Supplementary note: sequential edits to a 64-residue minibinder against a DUF35 domain-containing protein

The target is a DUF35 domain-containing protein from Sphingomonadales, and the sequence used may be one domain of it. The target's sequence is: MTGNSPSTGQPVVEGLFTFADGRIALTGSLCSGCGAQYFPRVEGCRDPSCASGELADCELPRSGTLYSYSWQAYRPPDLYPADDWQPYALGTVELSPGLRVLSRLDVPRSDLSIGMVLELGADVLARTDDAPVIGYVFRQGAAN

The binding site combines strands and loops. Its strands offer greasy side chains, such as Leu90 and Leu102, next to polar ones, such as Gln72 and Arg100. Loops around them supply Val12 to Leu16, the stretch from Phe39 to Arg46, and Pro76 to Leu79. The binder is a small helical protein whose fourth helix, near the C-terminus, lies along much of this surface. The starting binder's sequence is: GLYELFEKSYNELAEIMPEFLEDFTEEDMEKAYELFKKAVESGLVKASRISPIIVGNYLLAARQ

Predicted complex (target, then binder):
Amino acid sequence: MTGNSPSTGQPVVEGLFTFADGRIALTGSLCSGCGAQYFPRVEGCRDPSCASGELADCELPRSGTLYSYSWQAYRPPDLYPADDWQPYALGTVELSPGLRVLSRLDVPRSDLSIGMVLELGADVLARTDDAPVIGYVFRQGAAN
Amino acid sequence: GLYELFEKSYNELAEIMPEFLEDFTEEDMEKAYELFKKAVESGLVKASRISPIIVGNYLLAARQ
């Protein structure tokens, strides 16, 4: 095993996603009235025509397409101490029609292309004596 | 307070990804803050963990 993907760790933001047994999953809201999904979780359906929908937690789709991105040559203001920070992209990934998520993109600059398929993954943001701090990223899926 | 935490991360987002914010209005930012505030009050997210990426996601949700 040569991977850098830990099976355990603490989410950098509890409640935004789950991380268990090496699997990360984004937690959103699903409206029972109209079927709309939201990320992050929200308290009420935002569709004004959906007066009585109830929201429940849901796992969001794990893949999507790159909608837009920007390459970051500078270290972002302290989200968390970065032990080995490197330049990266930030981008919006469309998980389903109208559902877009802003994420770090673990994709080489030369490979970035609008419309490319991306898969949800976990990234280690910092290491402590107890457990790694985990954040979410989107990566290019396995090469064909 | 909550507003100041949110505003700090919003300003950081404007520094690192200004193009992202070009399509959002001040009304969108106000709506995004209200979503964040309600989420904190309901225990869905902890306020101390706010970040530019989280602010960006509340902006996307507010426009949805």

All structures here are modelled, and each effect on binding is likewise a computational call, drawn from how a structure prediction model rated the interface; nothing is measured. Each round changes one or two binder residues and is compared with the working design, the best found up to that point.

The first round pairs Glu12 to Thr with Leu13 to Tyr, both in the binder's helix 1. Glu12 only grazes the target's Pro77, and Leu13 only grazes the target's Leu102. The paired substitution reduces predicted affinity for the target, and the working design is unchanged. Thr12 has no lasting contact, while Tyr13 now rests on Leu102. Elsewhere, the binder's Leu35 loses its contact with the target's Val42. The larger ring may disturb the neighboring packing, though the pair leaves the cause open.

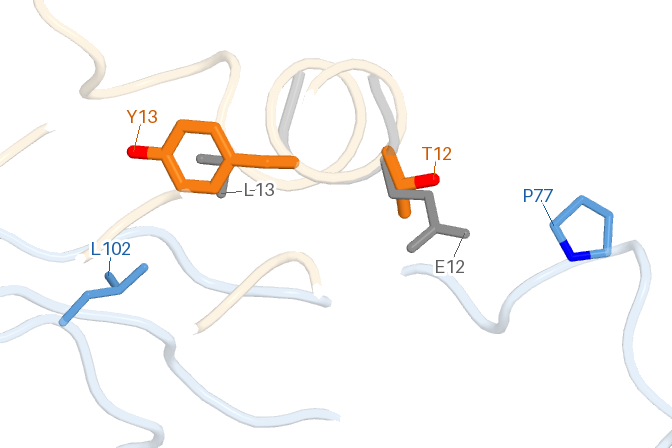
Close-up of Leu13 to Tyr and Glu12 to Thr with the target's Pro77 and Leu102; the old side chains are gray, the new ones orange and the target's residues blue. These views use one predicted model apiece and draw its polar contacts as dashes; some don't hold up in repeat predictions, and the text doesn't count them.

The next round makes one edit, Arg49 to Lys, in the loop before helix 4. The Arg49 side chain hydrogen-bonds to the backbone of the target's Val12 and also lies against Val13. Arg49 to Lys probably improves binding, according to the prediction, and it is carried forward. Lys49 keeps the contact with Val13 but not the hydrogen bond. Positive charge is preserved, but the listed contacts do not explain the gain.

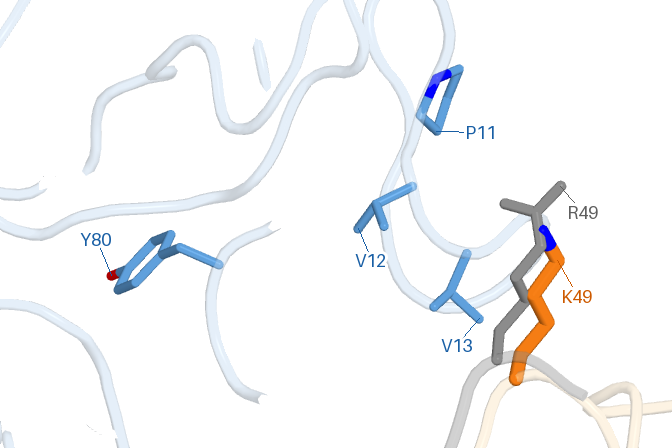
Close-up of Arg49 to Lys with the target's Pro11, Val12, Val13 and Tyr80.

Glu15 to Arg follows, in helix 1, where Glu15 has only a glancing contact with the target's Pro77. With this edit introduced, the binder's predicted affinity for the target holds roughly steady, and the working design stays as it is. Arg15 finds no lasting partner. Reversing the charge probably matters little here because the side chain has so little to interact with.

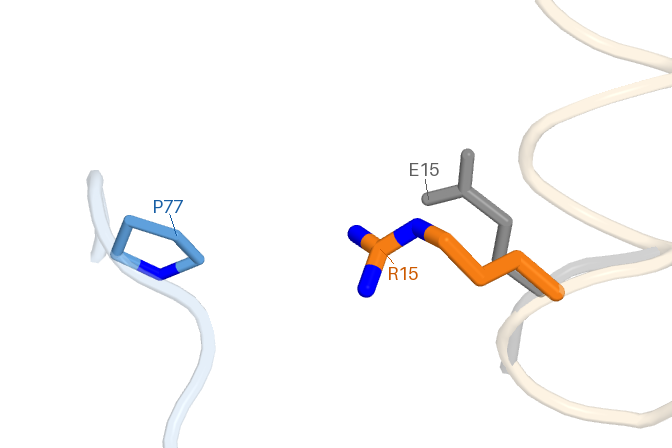
Close-up of Glu15 to Arg with the target's Pro77.

Two helix 4 edits come together in the next round: Ile54 to Trp and Leu60 to Phe. Ile54 packs against the target's Val13 and Leu16, and Leu60 against Thr92, Arg100, Val101 and Leu102. With both edits, predicted affinity falls by a large margin, and neither is kept. Trp54 and Phe60 reach the same target residues as their predecessors, but Lys49 loses its contact with Val13. The added aromatic bulk may fit poorly in surroundings that are already filled, though the pair does not show which edit does the harm.

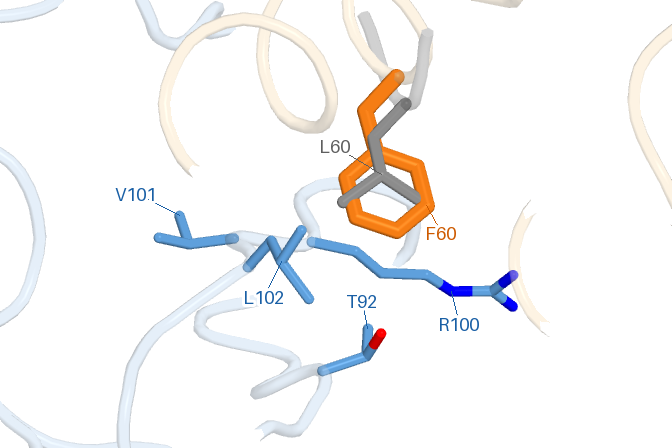
Close-up of Leu60 to Phe with the target's Thr92, Arg100, Val101 and Leu102.

The following round joins Ser51 to Asn, in the loop before helix 4, with Ile54 to Leu. Ser51 has no lasting contact with the target, while Ile54 still covers Val13 and Leu16. What happens to predicted binding with this pair is that it goes up, and both edits join the working design. Asn51 now brushes Val13. Leu54 stays on Leu16 and exchanges Val13 for Pro40, while the binder's Ile53 gains contact with Leu102. Leu54 keeps the greasy character of Ile54 in a different shape, which may help, but the two edits cannot be credited separately.

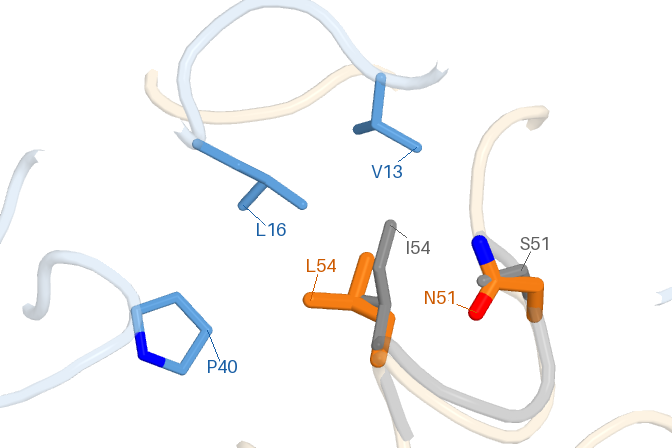
Close-up of Ile54 to Leu and Ser51 to Asn with the target's Val13, Leu16 and Pro40.

Leu13 to Phe is then combined with Ala62 to Pro. Leu13 has a slight contact with the target's Leu102, and the backbone of Ala62, in helix 4, hydrogen-bonds to the target's Arg46. The paired substitution greatly reduces predicted affinity for the target, and the working design stands. Phe13 settles onto Leu102, but Pro62 has no lasting contact, and Gln64 loses its contacts with the target's Gln37 and Tyr38. Proline tends to disrupt helices, so it is a plausible culprit, although Phe13 cannot be cleared.

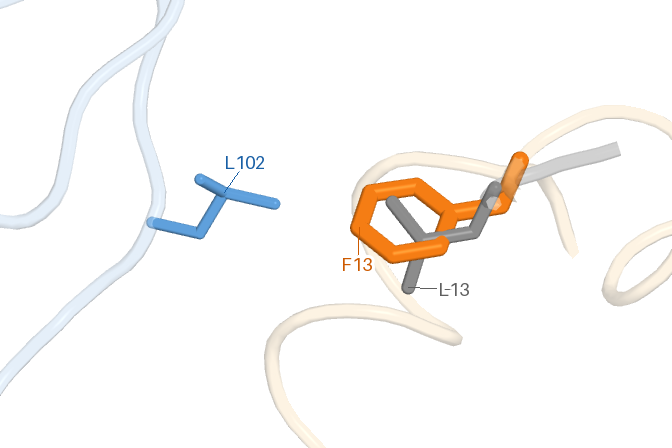
Close-up of Leu13 to Phe with the target's Leu102.

Glu12 to Arg is tested alone. In the working design, Glu12 sits near the target's Asp78, where two negative charges face each other. Glu12 to Arg probably makes little or no difference to binding, by the model's estimate, and it is not adopted. Arg12 merely skims Pro77. The like charges are gone without a clear benefit, which suggests that this edge of the interface carries little weight.

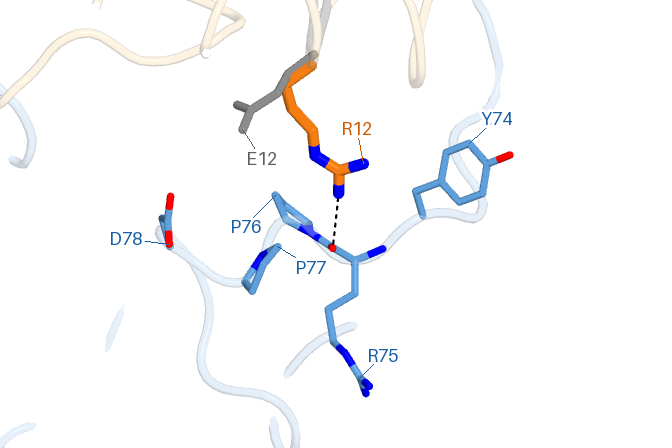
Close-up of Glu12 to Arg with the target's Tyr74, Arg75, Pro76, Pro77 and Asp78.

Gly1 to Ser and Asn51 to Asp make up the next round. Gly1 has no lasting contact, and Asn51 lightly touches the target's Val13. With the two edits introduced, the binder's predicted affinity for the target drops, so the working design is retained. Ser1 remains without a contact and Asp51 still only touches Val13. Around them, Lys49 loses Val13, Leu54 loses Pro40, and Ser42 loses its hydrogen bond to the target's Glu43, while Lys46 gains contact with Glu14. A negative charge has little to gain beside greasy Val13, which may contribute.

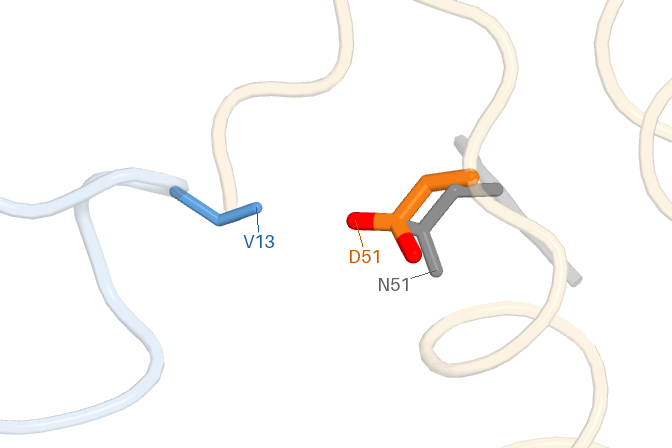
Close-up of Asn51 to Asp with the target's Val13.

Asn57 to Asp now comes with Ala62 to Gly, both in helix 4. Asn57 packs on the target's Phe39, Pro40 and Leu102, and its side chain hydrogen-bonds to the backbone of Leu102 and to Tyr136. Ala62 contributes its backbone hydrogen bond to Arg46. With this pair, predicted affinity falls steeply, and the working design is kept. The binder adopts a different pose, in which Asp57 makes only light contacts with Val12, Val13, Leu16 and Tyr136, and Gly62 has none that last. Replacing a neutral side chain with a charged one is a likely cost at position 57, but Gly62 may share the blame.

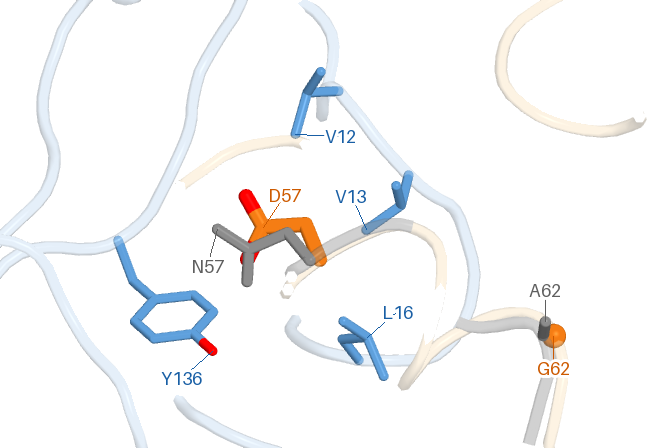
Close-up of Asn57 to Asp and Ala62 to Gly, with the old binder laid onto the new pose and the target's Val12, Val13, Leu16 and Tyr136.

Asn51 to Tyr is a single edit, again at the residue that lightly touches the target's Val13. What happens to predicted binding with this edit is that it goes down, and Asn51 stays. Tyr51 packs on both Val12 and Val13, yet Lys49 loses Val13, Leu54 trades Pro40 for Val13, and Gln64 loses Gly98. The bulky ring probably gains its own contacts at its neighbors' expense.

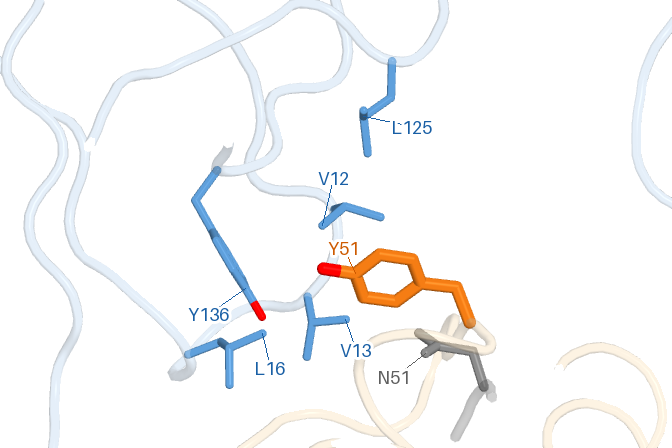
Close-up of Asn51 to Tyr with the target's Val12, Val13, Leu16, Leu125 and Tyr136.

Ala39 to Glu, in helix 3, is paired with Gln64 to Tyr at the C-terminus. Ala39 just reaches the target's Arg41. Gln64 packs on Tyr38 and Gly98, and its side chain hydrogen-bonds to the backbone of Gln37. The paired substitution sharply reduces predicted affinity for the target and is not carried forward. Glu39 lightly touches Arg41, Val42 and Glu43, while Tyr64 packs on Tyr38 and Arg46 without the hydrogen bond to Gln37. Losing that polar contact may hurt, but the effect of Glu39 is not separated from it.

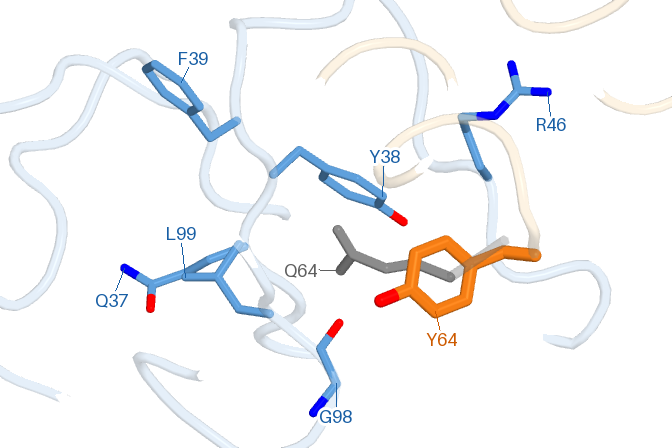
Close-up of Gln64 to Tyr with the target's Gln37, Tyr38, Phe39, Arg46, Gly98 and Leu99.

The next pair is Phe20 to Glu, in helix 2, and Ala61 to Pro, in helix 4. Phe20 covers the target's Leu102, and the backbone of Ala61 hydrogen-bonds to Arg46. Together, Phe20 to Glu and Ala61 to Pro probably impair binding severely, in the model's view, and the working design is unchanged. The predicted placement is too uncertain for new contacts to be read. A charge in place of a greasy ring and a proline within a helix are both plausible causes.

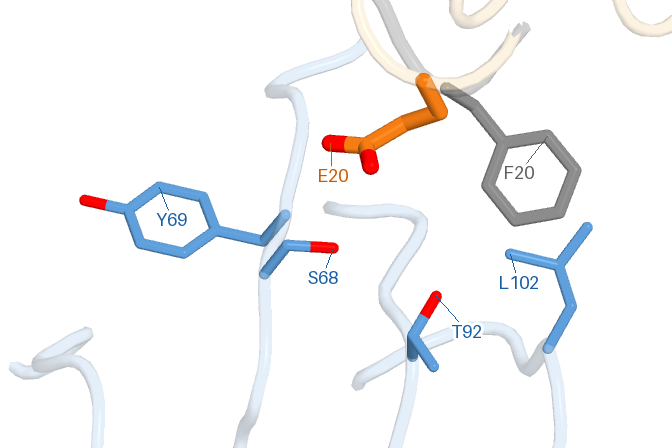
Close-up of Phe20 to Glu, with the variant laid onto the earlier design's pose and the target's Ser68, Tyr69, Thr92 and Leu102.

Lys8 to Asn, in helix 1, accompanies Ser42 to Tyr, at the end of helix 3. Lys8 has no lasting contact, whereas Ser42 packs on the target's Glu43 and hydrogen-bonds to it. With both edits introduced, predicted affinity for the target holds about level, and the working design remains. Asn8 is also without a contact, and Tyr42 still packs on Glu43 but lacks the hydrogen bond. That bond may therefore be worth little.

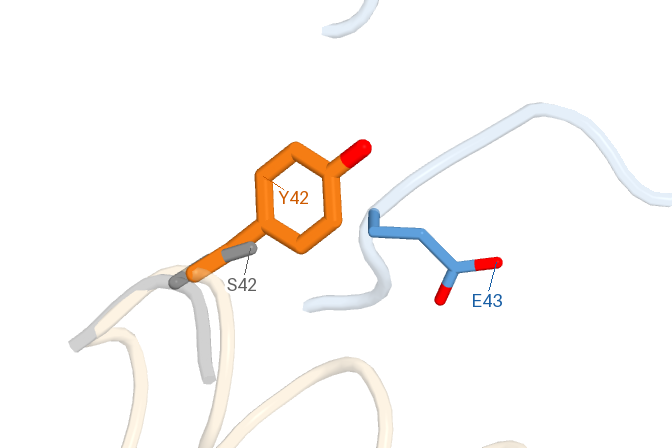
Close-up of Ser42 to Tyr with the target's Glu43.

Leu35 to His, in helix 3, is tried with Lys49 to Ile. Leu35 packs on the target's Val42 and Arg46, and Lys49 on Val13. With the pair in place, the binder's predicted affinity for the target falls, and neither edit is retained. His35 keeps Val42 but loses Arg46, Ile49 stays on Val13, and Leu44 gives up Val42. Histidine is more polar than leucine and may suit this greasy contact less well, though the loss of charge at position 49 could also matter.

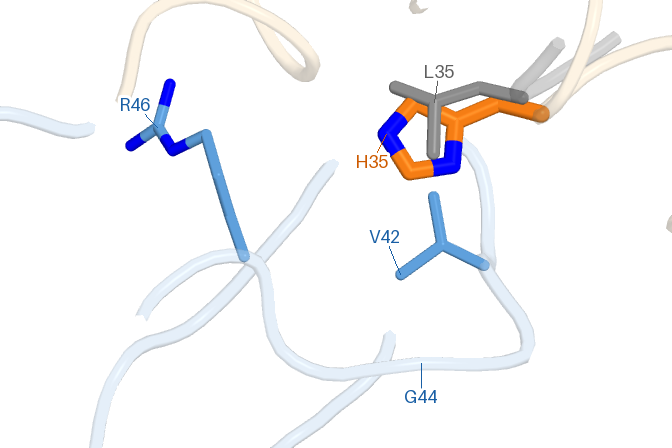
Close-up of Leu35 to His with the target's Val42, Gly44 and Arg46.

Ser42 to Lys returns to the residue that packs on and hydrogen-bonds to the target's Glu43. What happens to predicted binding with this edit is that it stays more or less put, so Ser42 is kept. Lys42 still packs on Glu43 and forms a salt bridge with it. The opposite charges pair as expected, but at this position the attraction seems to add little.

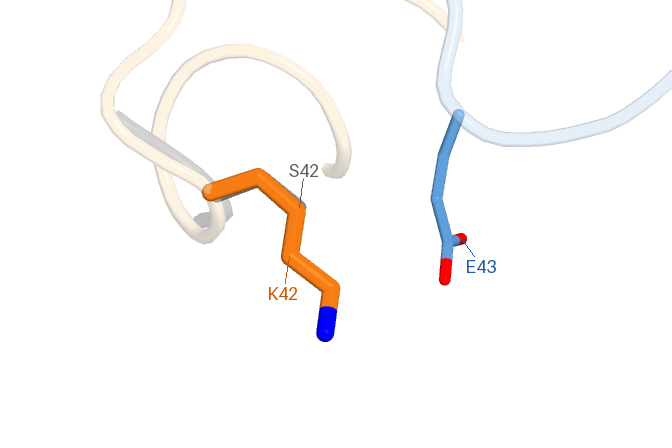
Close-up of Ser42 to Lys with the target's Glu43.

Met17 to Ile changes the loop after helix 1, where Met17 packs on the target's Ser70, Leu90 and Leu102. The substitution is close to neutral with respect to predicted affinity for the target, and Met17 stays. Ile17 packs on the same three residues. Both side chains are greasy, which probably explains why one can stand in for the other.

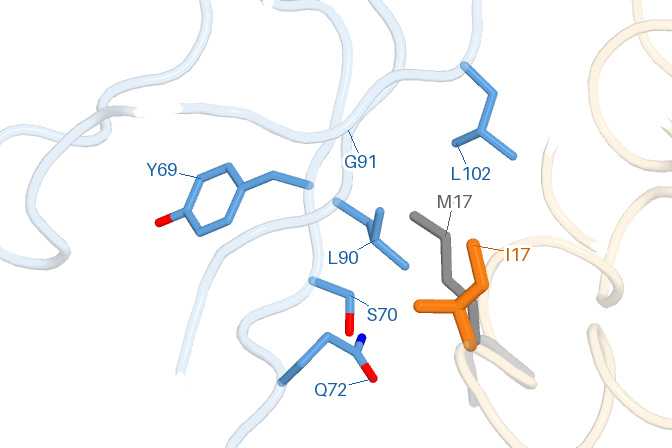
Close-up of Met17 to Ile with the target's Tyr69, Ser70, Gln72, Leu90, Gly91 and Leu102.

Leu35 to Ser is joined by Asn57 to Tyr. Leu35 packs on the target's Val42 and Arg46, and Asn57 holds its packing and hydrogen bonds around Phe39, Pro40, Leu102 and Tyr136. Leu35 to Ser and Asn57 to Tyr together probably impair binding, according to the prediction, and the working design is not replaced. Ser35 has no lasting contact. The pose shifts, and Tyr57 packs on Val12, Val13, Leu125, Gly135 and Tyr136, with a hydrogen bond to the backbone of Tyr136. The small, polar Ser35 and the bulky Tyr57 could each contribute.

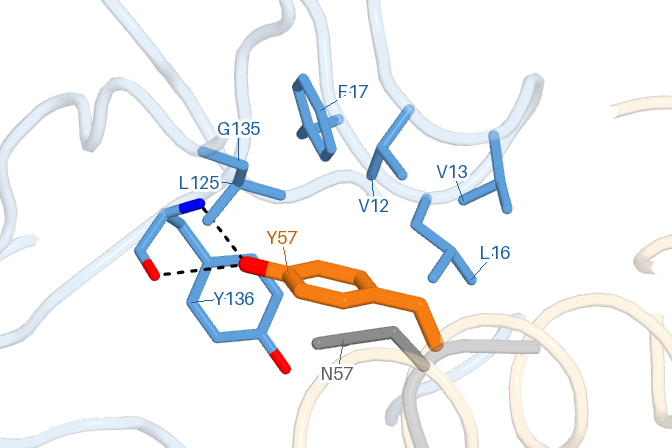
Close-up of Asn57 to Tyr, with the old binder laid onto the new pose and the target's Val12, Val13, Leu16, Phe17, Leu125, Gly135 and Tyr136.

The best design overall is therefore the one carrying Lys49, Asn51 and Leu54, and it is predicted to bind far better than the starting design. Its sequence is: GLYELFEKSYNELAEIMPEFLEDFTEEDMEKAYELFKKAVESGLVKASKINPILVGNYLLAARQ

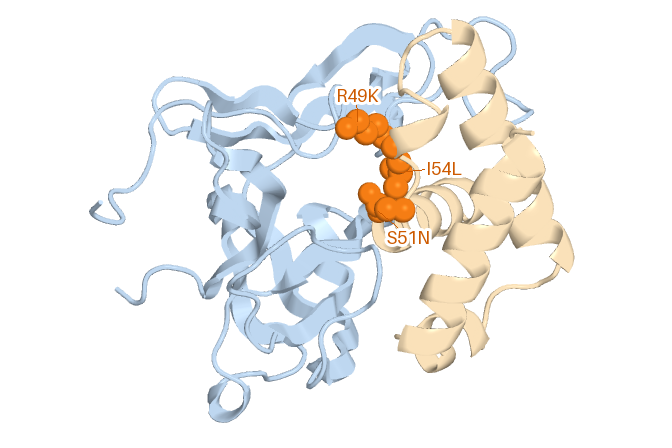
The whole final complex, with the target pale blue, the binder pale orange, and the side chains that differ from the start (Lys49, Asn51 and Leu54) as orange spheres.

What this target wants from a binder, as far as the predictions favor anything, is a greasy surface with a few well-placed polar contacts. Around the target's Leu90 and Leu102, the binder's Met17, Phe20, Ile53 and Leu60 supply the greasy side chains; Ile also serves at position 17. Leu35 covers Val42 and Arg46, and both polar replacements there accompany losses, though always beside a second edit. At position 54, Leu is favored over Ile in combination with Asn51, while Trp appears only in a failing pair. Position 51 favors a small, neutral side chain: Tyr is predicted to be worse by itself, and Asp is worse alongside a change at position 1. Position 49 favors Lys over Arg. Asn57 and Gln64 combine packing with hydrogen bonds and are best left alone, although their replacements were tested only in pairs. Prolines at positions 61 and 62 are also best avoided, with the same reservation. Positions 12, 15 and 42 look tolerant, since single charge-changing edits there have little predicted effect.